Side-chain swaps in a nanobody against a NIPSNAP domain-containing protein

Target, a NIPSNAP domain-containing protein: MTSQLRIYTMKPGAMEPFVALWREHVVPARAVYGFGVTGSWTTPDGAEFVWVVEFDGDLAAFEAADKAYYDSPERAALPTSPAEYIASMDLRMLAPVA

Starting nanobody, numbered sequentially along the chain: QVQLVESGGALVQPGGSLRLSCAASGFSLSKLAVRWYRQAPGKEREWVAGMIMKIGLISYEDSVKGRFTISRDDARNTVYLQMNSLKPEDTAVYYCNVKGKDEYWGQGTQVTVSS

Here is the predicted structure of the unmutated complex.
């Protein structure tokens, strides 16, 4: 299992349309490439969208699947680019606590 | 109607082999991620192997690498798990899983490795 924390600072007014895009289009498109969702959250001030993406495989397999996803027709077919809604991103690989 | 059906589970001796099948009806596997899980009595379900069908990327859990091989037959809409050099610790119910927009599980097939 490989997991990545994704923290998006949202542009003003963008949270609701972003969550709709993410739920309806981003999650299913990533699932084709073996990605799942451990969980998703917003911060109490409504400024950040936080989620954990997971993948059954090691880091090398995660990176190969991630590249394939970003190069994919499924990603290209999103009705709106996620970047339109996101002011900044903080992405971090996670390790499980034993 | 949408369905996944596993088959091929049996009782075998240590060192034996089995081939499991996961057949889908009502949808095509060829554009999805297909995964094998197993659950031993009293344990949590664990991931065993997977294939990202669109790109042919295959991954295995460390304890099965070199012993298990995942493969596909698109004409039969089926994914296989060839299990060789079976050990008592491989005893479990084996489940096929598919995830895309929706998630589907099969009902499982029992594999028992015992002397």
């Amino acid at each position: 299992m490989t997991s990545q924390l994704r923290i998006y600072t949202m542009k003003p007014g963008a949270m609701e349309p972003f969550v709709a895009l993410w739920r309806e289009h981003v999650v299913p498109a990533r699932a084709v490439y073996g990605f799942g969702v451990t969980g998703s959250w917003t911060t109490p001030d409504g400024a950040e969208f936080v989620w954990v993406v997971e993948f059954d495989g090691d880091l090398a397999a995660f990176e190969a699947a991630d590249k394939a996803y970003y190069d994919s027709p499924e990603r290209a077919a999103l009705p709106t680019s996620p970047a339109e809604y996101i002011a900044s991103m903080d992405l971090r690989m996670l390790a499980p606590v034993a | 109607q949408v369905q996944l059906v596993e088959s091929g589970g049996a009782l075998v001796q240590p060192g034996g082999s089995l081939r499991l099948s996961c057949a889908a009806s009502g949808f095509s596997l060829s554009k999805l991620a297909v995964r094998w899980y197993r659950q031993a009595p009293g344990k949590e379900r664990e991931w065993v192997a997977g294939m990202i069908m669109k790109i042919g990327l295959i991954s295995y859990e460390d304890s099965v690498k070199g012993r298990f091989t995942i493969s596909r037959d698109d004409a039969r809409n089926t994914v296989y798990l060839q299990m060789n050099s079976l050990k008592p610790e491989d005893t479990a119910v084996y489940y096929c899983n598919v995830k895309g927009k929706d998630e589907y599980w099969g009902q499982g097939t029992q594999v028992t490795v015992s002397s």

All structures and binding effects here are computed predictions, not measurements.

The first variant combines S59N and K101M, and the predicted verdict is strongly detrimental. In the starting nanobody, our initial reference, Ser59 in CDR2 grazes target Phe55, Asp56, Gly57 and Ala61, while Lys101 in CDR3 just reaches target Pro28. The variant cannot be placed reliably, so there are no new contacts to explain the loss.

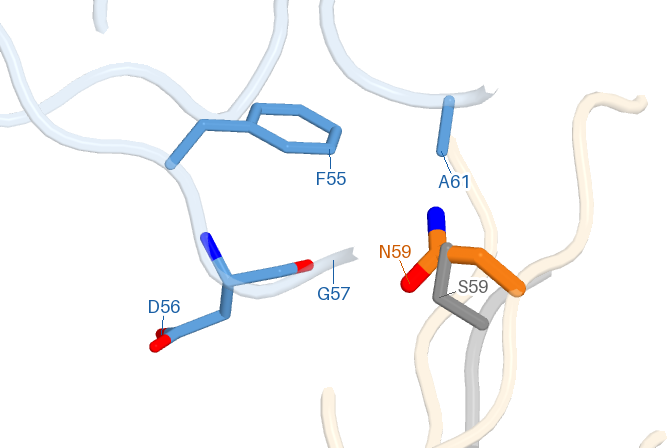
S59N near target Phe55, Asp56, Gly57 and Ala61, with the old side chain gray, the new one orange and target residues blue. Each close-up shows one of several predicted models, with close polar atoms joined by dashes; the discussion ignores those that don't recur across predictions.

With R35F and K54Y, predicted affinity sinks far below the reference. Binder Arg35 in CDR1 forms a salt bridge with target Asp56, and binder Lys54 in CDR2 pairs with target Glu74 while resting on Val32. Aromatic rings replace neither positive charge, which may be why no dependable pose emerges.

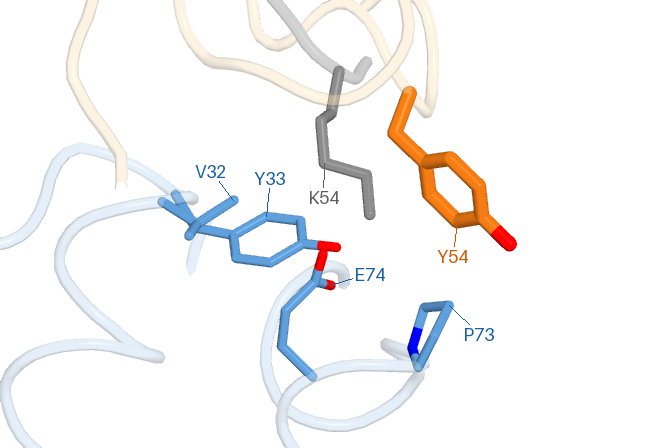
K54Y with target Val32, Tyr33, Pro73 and Glu74.

The expected effect of S59T with K99R is stronger binding. Where serine only skimmed the surface, binder Thr59 sits against target Phe55 and Gly57 and hydrogen-bonds to the Asp56 backbone. Threonine keeps the hydroxyl and adds a methyl, plausibly serving both jobs. In CDR3, Arg99 retains lysine's contact with target Ala31 and adds Phe35. Either swap could be responsible, and both enter the new reference.

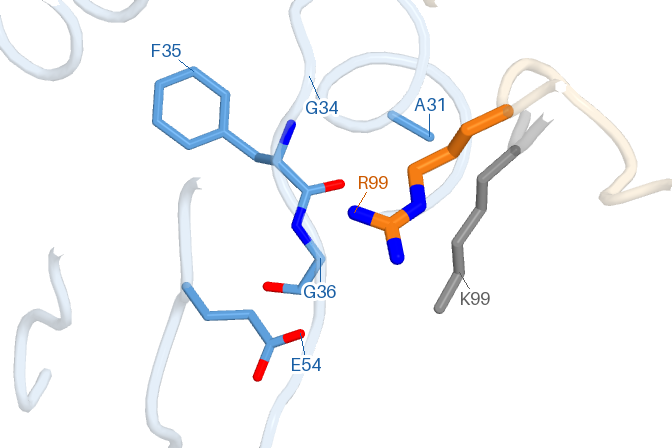
K99R with target Ala31, Phe35, Gly36 and Glu54.

Binding-wise, the R35K and G100I variant is modelled as essentially unchanged. Binder Lys35 preserves the salt bridge to target Asp56 and adds a hydrogen bond to the Gly34 backbone, suggesting that either positive side chain can serve here. In CDR3, Gly100 brushes target Pro28, Ala31 and Val32, and isoleucine brushes only Pro28. Neither swap is kept.

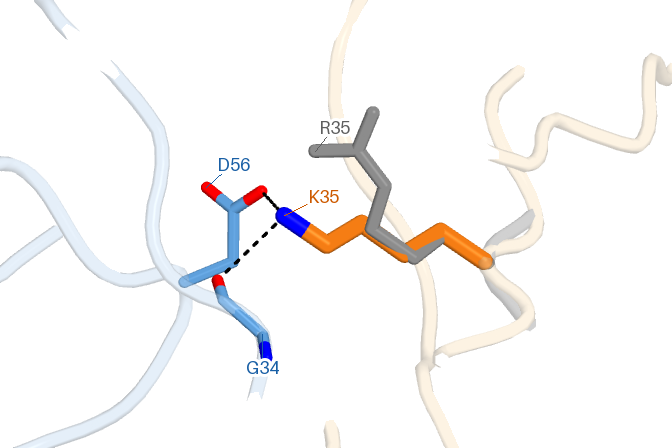
R35K with target Gly34 and Asp56.

Carrying R99F and G100I, the nanobody is predicted to bind far worse than the reference. It adopts a different pose, with its Phe99 against target Tyr33 instead of Ala31 and Phe35, and its Ile100 making no lasting contact. Since G100I was tolerated alongside R35K, losing the arginine is the likelier cause.

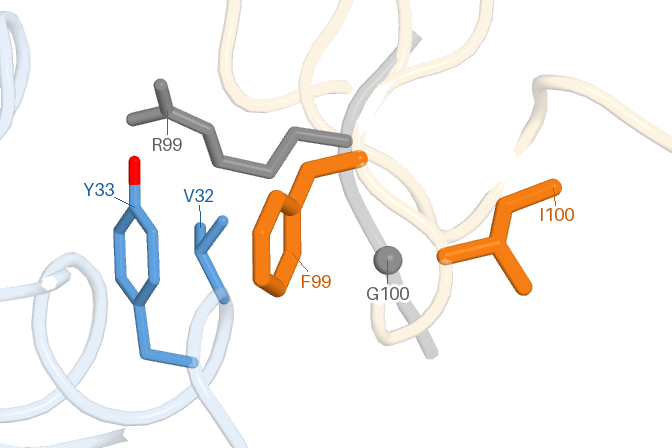
R99F and G100I near target Val32 and Tyr33, with the old binder laid onto the new pose.

For A33Y with G100A, the computed verdict is inconsequential. Binder Tyr33 in CDR1 turns alanine's glancing contacts into packing against target Gly34 and a hydrogen bond to Asp56, while binder Ala100 stays peripheral. However, the nanobody's framework Tyr37 loses its own hydrogen bond to that aspartate, so gain and loss may cancel. The reference stands.

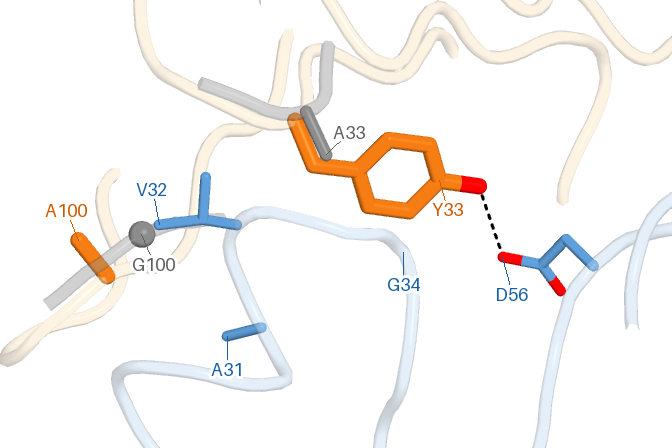
A33Y and G100A with target Ala31, Val32, Gly34 and Asp56.

The R99L and K101R variant's predicted affinity falls far below the reference. Before the swaps, binder Arg99 lies against target Ala31 and Phe35, and binder Lys101 against target Pro28; afterwards, no trustworthy pose appears. Leucine removes a charge and arginine changes the shape of another, and either could matter.

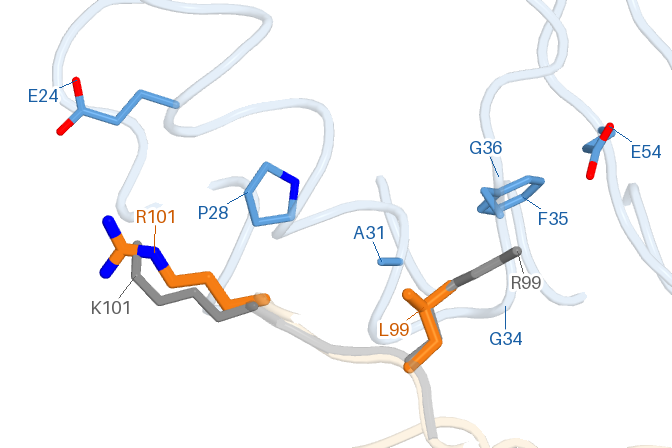
R99L and K101R laid onto the earlier design's pose, with target Glu24, Pro28, Ala31, Phe35 and Glu54.

Pairing R99L with G100R is expected to weaken binding. Binder Leu99 holds on to target Ala31 but loses Phe35, and binder Arg100 only grazes that alanine. A new salt bridge from binder Lys101 to target Glu24 does not make up the difference. Leucine seemingly lacks the reach or charge that position 99 needs.

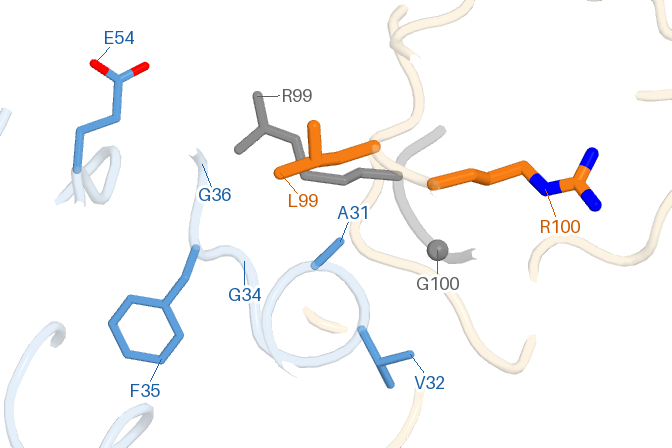
R99L and G100R with target Ala31, Val32, Phe35 and Glu54.

In modelled binding, the L57I and G100D variant is impaired. In CDR2, Leu57 covers target helix residues Ala61 and Ala65, whereas isoleucine, branching nearer the backbone, meets Ala64. Binder Asp100 has only faint contact with target Pro28 and Ala31. Either the shifted packing or an added negative charge at an acidic site could be the cost.

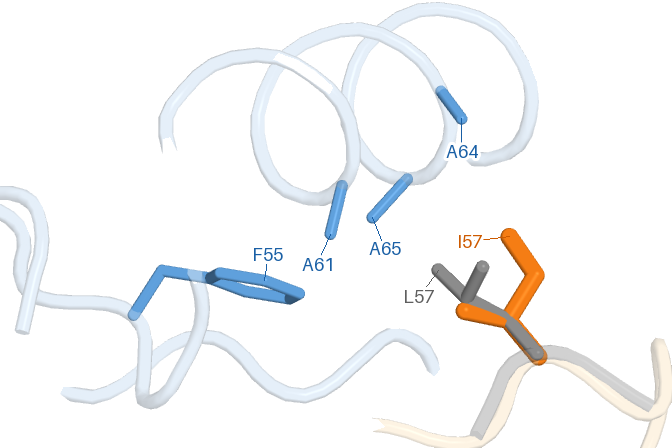
L57I with target Phe55, Ala61, Ala64 and Ala65.

Carrying I52V and G100R, the nanobody is predicted to bind better, and this becomes the reference. The smaller Val52 in CDR2 keeps target Tyr33 and Phe55 but gives up Gly34. Binder Arg100 itself hardly engages the target, yet its neighbours gain: Arg99 reaches target Gly36, and Lys101 pairs with target Glu24. That bridge also appeared in the other G100R variant, hinting at an indirect effect on the loop, though the credit cannot be divided between the swaps.

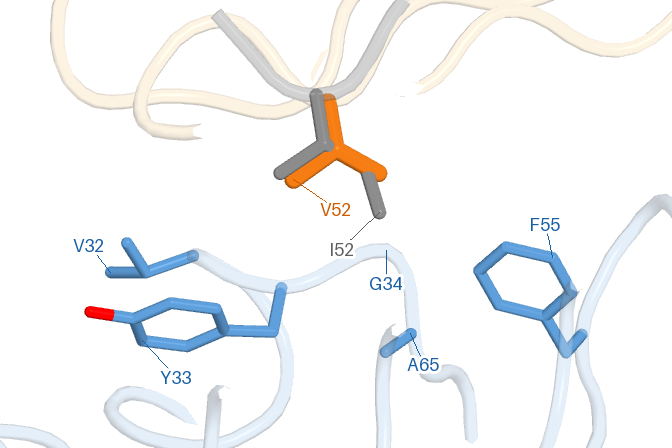
I52V with target Tyr33, Gly34 and Phe55.

L32I with R100K comes out as inconsequential for predicted binding. Binder position 32 in CDR1 only skims target Val32, before and after, and binder position 100 likewise skims target Pro28 and Ala31. The bridge from binder Lys101 to target Glu24 disappears without evident cost, so it may not be decisive alone. Neither swap carries forward.

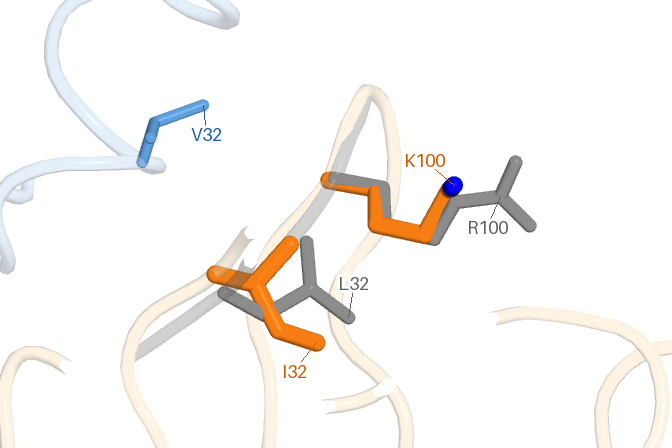
R100K and L32I with target Val32.

With K54N and R100L, computed affinity drops far below the reference. Binder Asn54 hydrogen-bonds to target Tyr33 but forfeits lysine's contact with Val32 and its salt bridge to Glu74. Binder Leu100 is as marginal as the arginine was. The contacts point to position 54, where a short, neutral amide is probably a poor substitute for a long, charged chain.

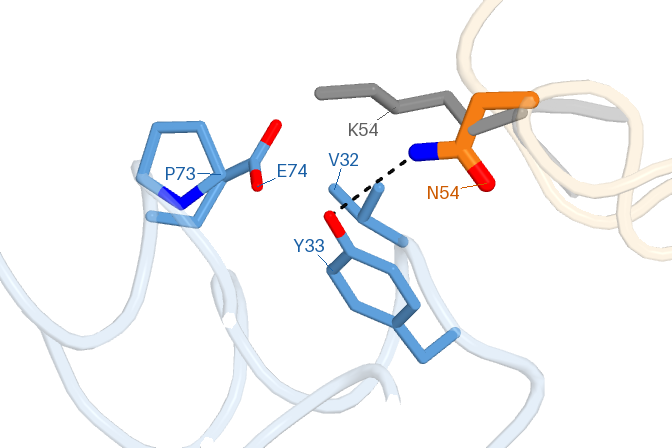
K54N with target Val32, Tyr33, Pro73 and Glu74.

The predicted effect of K54R with R99H is weaker binding. Binder Arg54 keeps the bridge to target Glu74 but leaves Val32. In the current reference, binder Arg99 contacts target Ala31 and Gly36 and pairs with Glu54; the shorter, mostly neutral histidine retains only Ala31. Binder Lys101 also loses target Glu24 and Pro28, suggesting a wider loosening of CDR3.

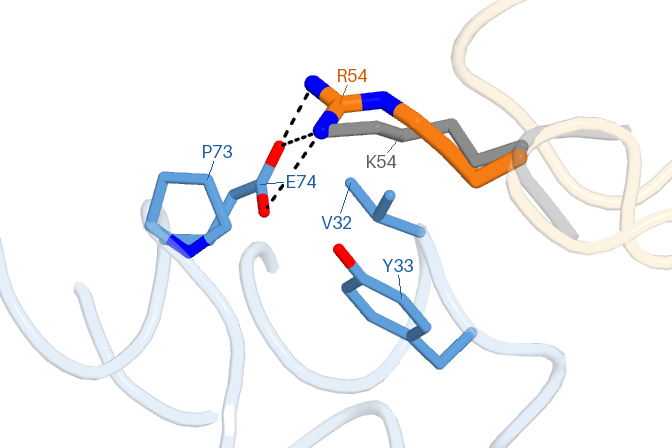
K54R with target Val32, Tyr33, Pro73 and Glu74.

Binding-wise, the R35N and K101H variant is modelled as severely impaired. Binder Asn35 scarcely reaches target Asp56, and binder His101 stays on target Pro28 without bridging to Glu24. Binder Arg99 picks up a bridge to target Asp56, while binder Thr59 slips off target Phe55. That rearrangement apparently cannot offset the lost positive charges.

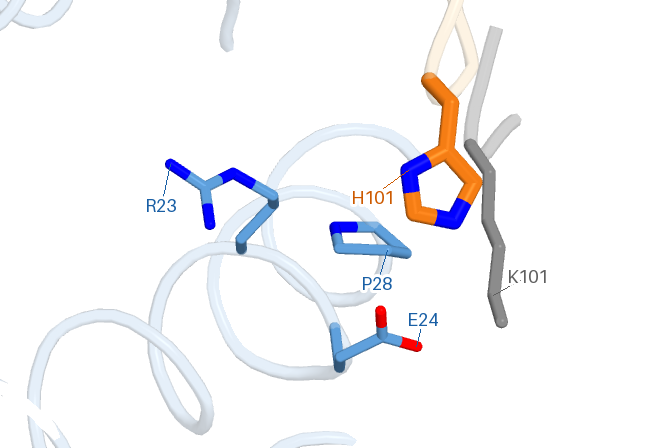
K101H with target Arg23, Glu24 and Pro28.

Carrying S28T in CDR1 and G56N in CDR2, the nanobody is predicted to bind better, and both swaps join the reference. Neither position makes steady contact with the target before or after, so the contacts do not explain this gain.

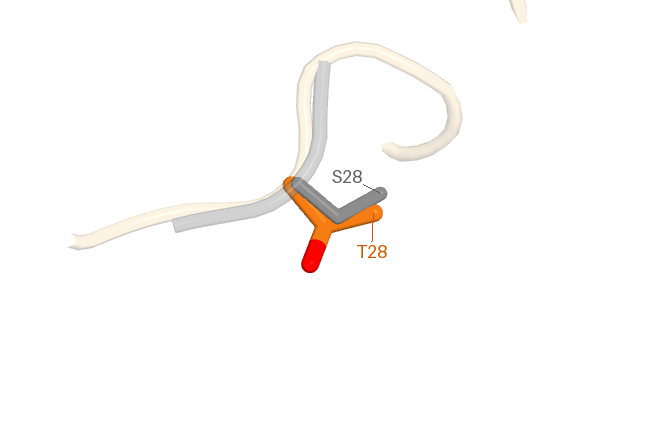
S28T, with no target residue close enough to draw.

For T59I with K101E, the computed verdict is strongly detrimental. Binder Ile59 still lies against target Phe55 and Gly57, but lacks a hydroxyl and loses the hydrogen bond to the Asp56 backbone. Binder Glu101 loses the bridge to target Glu24, which it may now repel, and only brushes Val27 and Pro28. Elsewhere, binder Tyr37 loses its hydrogen bond to target Asp56, and binder Leu57 leaves target Ala65.

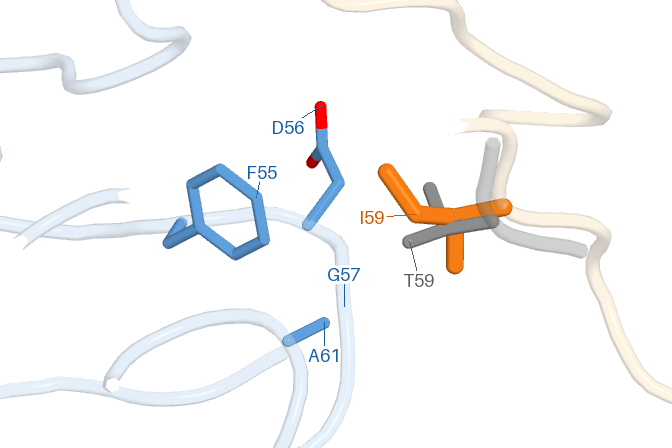
T59I with target Phe55, Asp56, Gly57 and Ala61.

The V52I and K54Y variant's predicted affinity sinks far below the reference, with no reliable pose. In the reference, binder Val52 meets target Tyr33 and Phe55, and binder Lys54 meets target Val32 and Glu74. Earlier designs docked with isoleucine at 52, whereas neither K54Y variant settles convincingly, so suspicion falls mainly on the tyrosine.

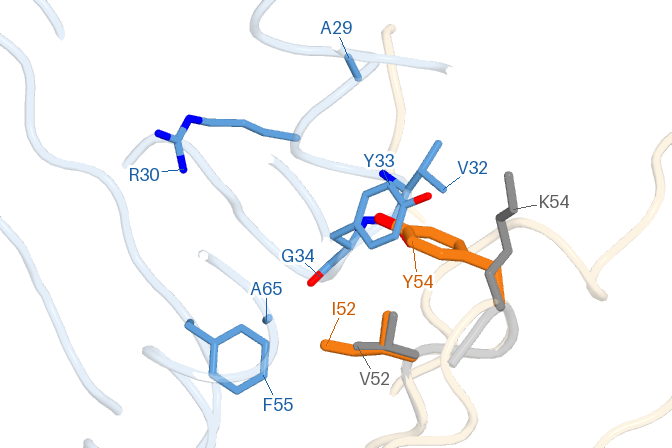
V52I and K54Y laid onto the earlier design's pose, with target Val32, Tyr33, Gly34 and Phe55.

The best design overall carries S28T, I52V, G56N, S59T, K99R and G100R. Its interface is modelled with confidence, and it is predicted to bind far better than the start.

Final sequence: QVQLVESGGALVQPGGSLRLSCAASGFTLSKLAVRWYRQAPGKEREWVAGMVMKINLITYEDSVKGRFTISRDDARNTVYLQMNSLKPEDTAVYYCNVRRKDEYWGQGTQVTVSS

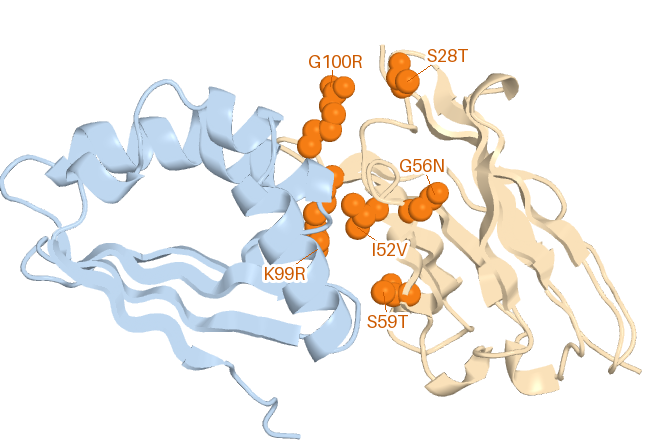
The whole final complex, with the target pale blue, the binder pale orange and side chains that differ from the start as orange spheres.

The predictions favor a binder that meets this target's acidic residues with long, positive side chains: arginine or lysine at 35 for target Asp56, lysine at 54 for Glu74, arginine at 99 for Glu54 and the nearby Phe35 and Gly36, and lysine at 101 for Glu24 and Pro28. They also favor aliphatic packing from CDR2, with Val52 on target Tyr33 and Phe55, Ile55 on target Ala68, and Leu57 on target Ala61 and Ala65. Around target Asp56, the binder's Thr59 and Tyr37 supply hydrogen bonds and its Trp47 supplies packing.

Binder positions 32, 33 and 100 look more forgiving, although an acidic residue at 100 is suspect. Above all, the predictions argue against removing the positive charge at binder positions 35, 54, 99 or 101. Every variant that does so fares worse, though the swaps came in pairs, so each position's share remains an inference.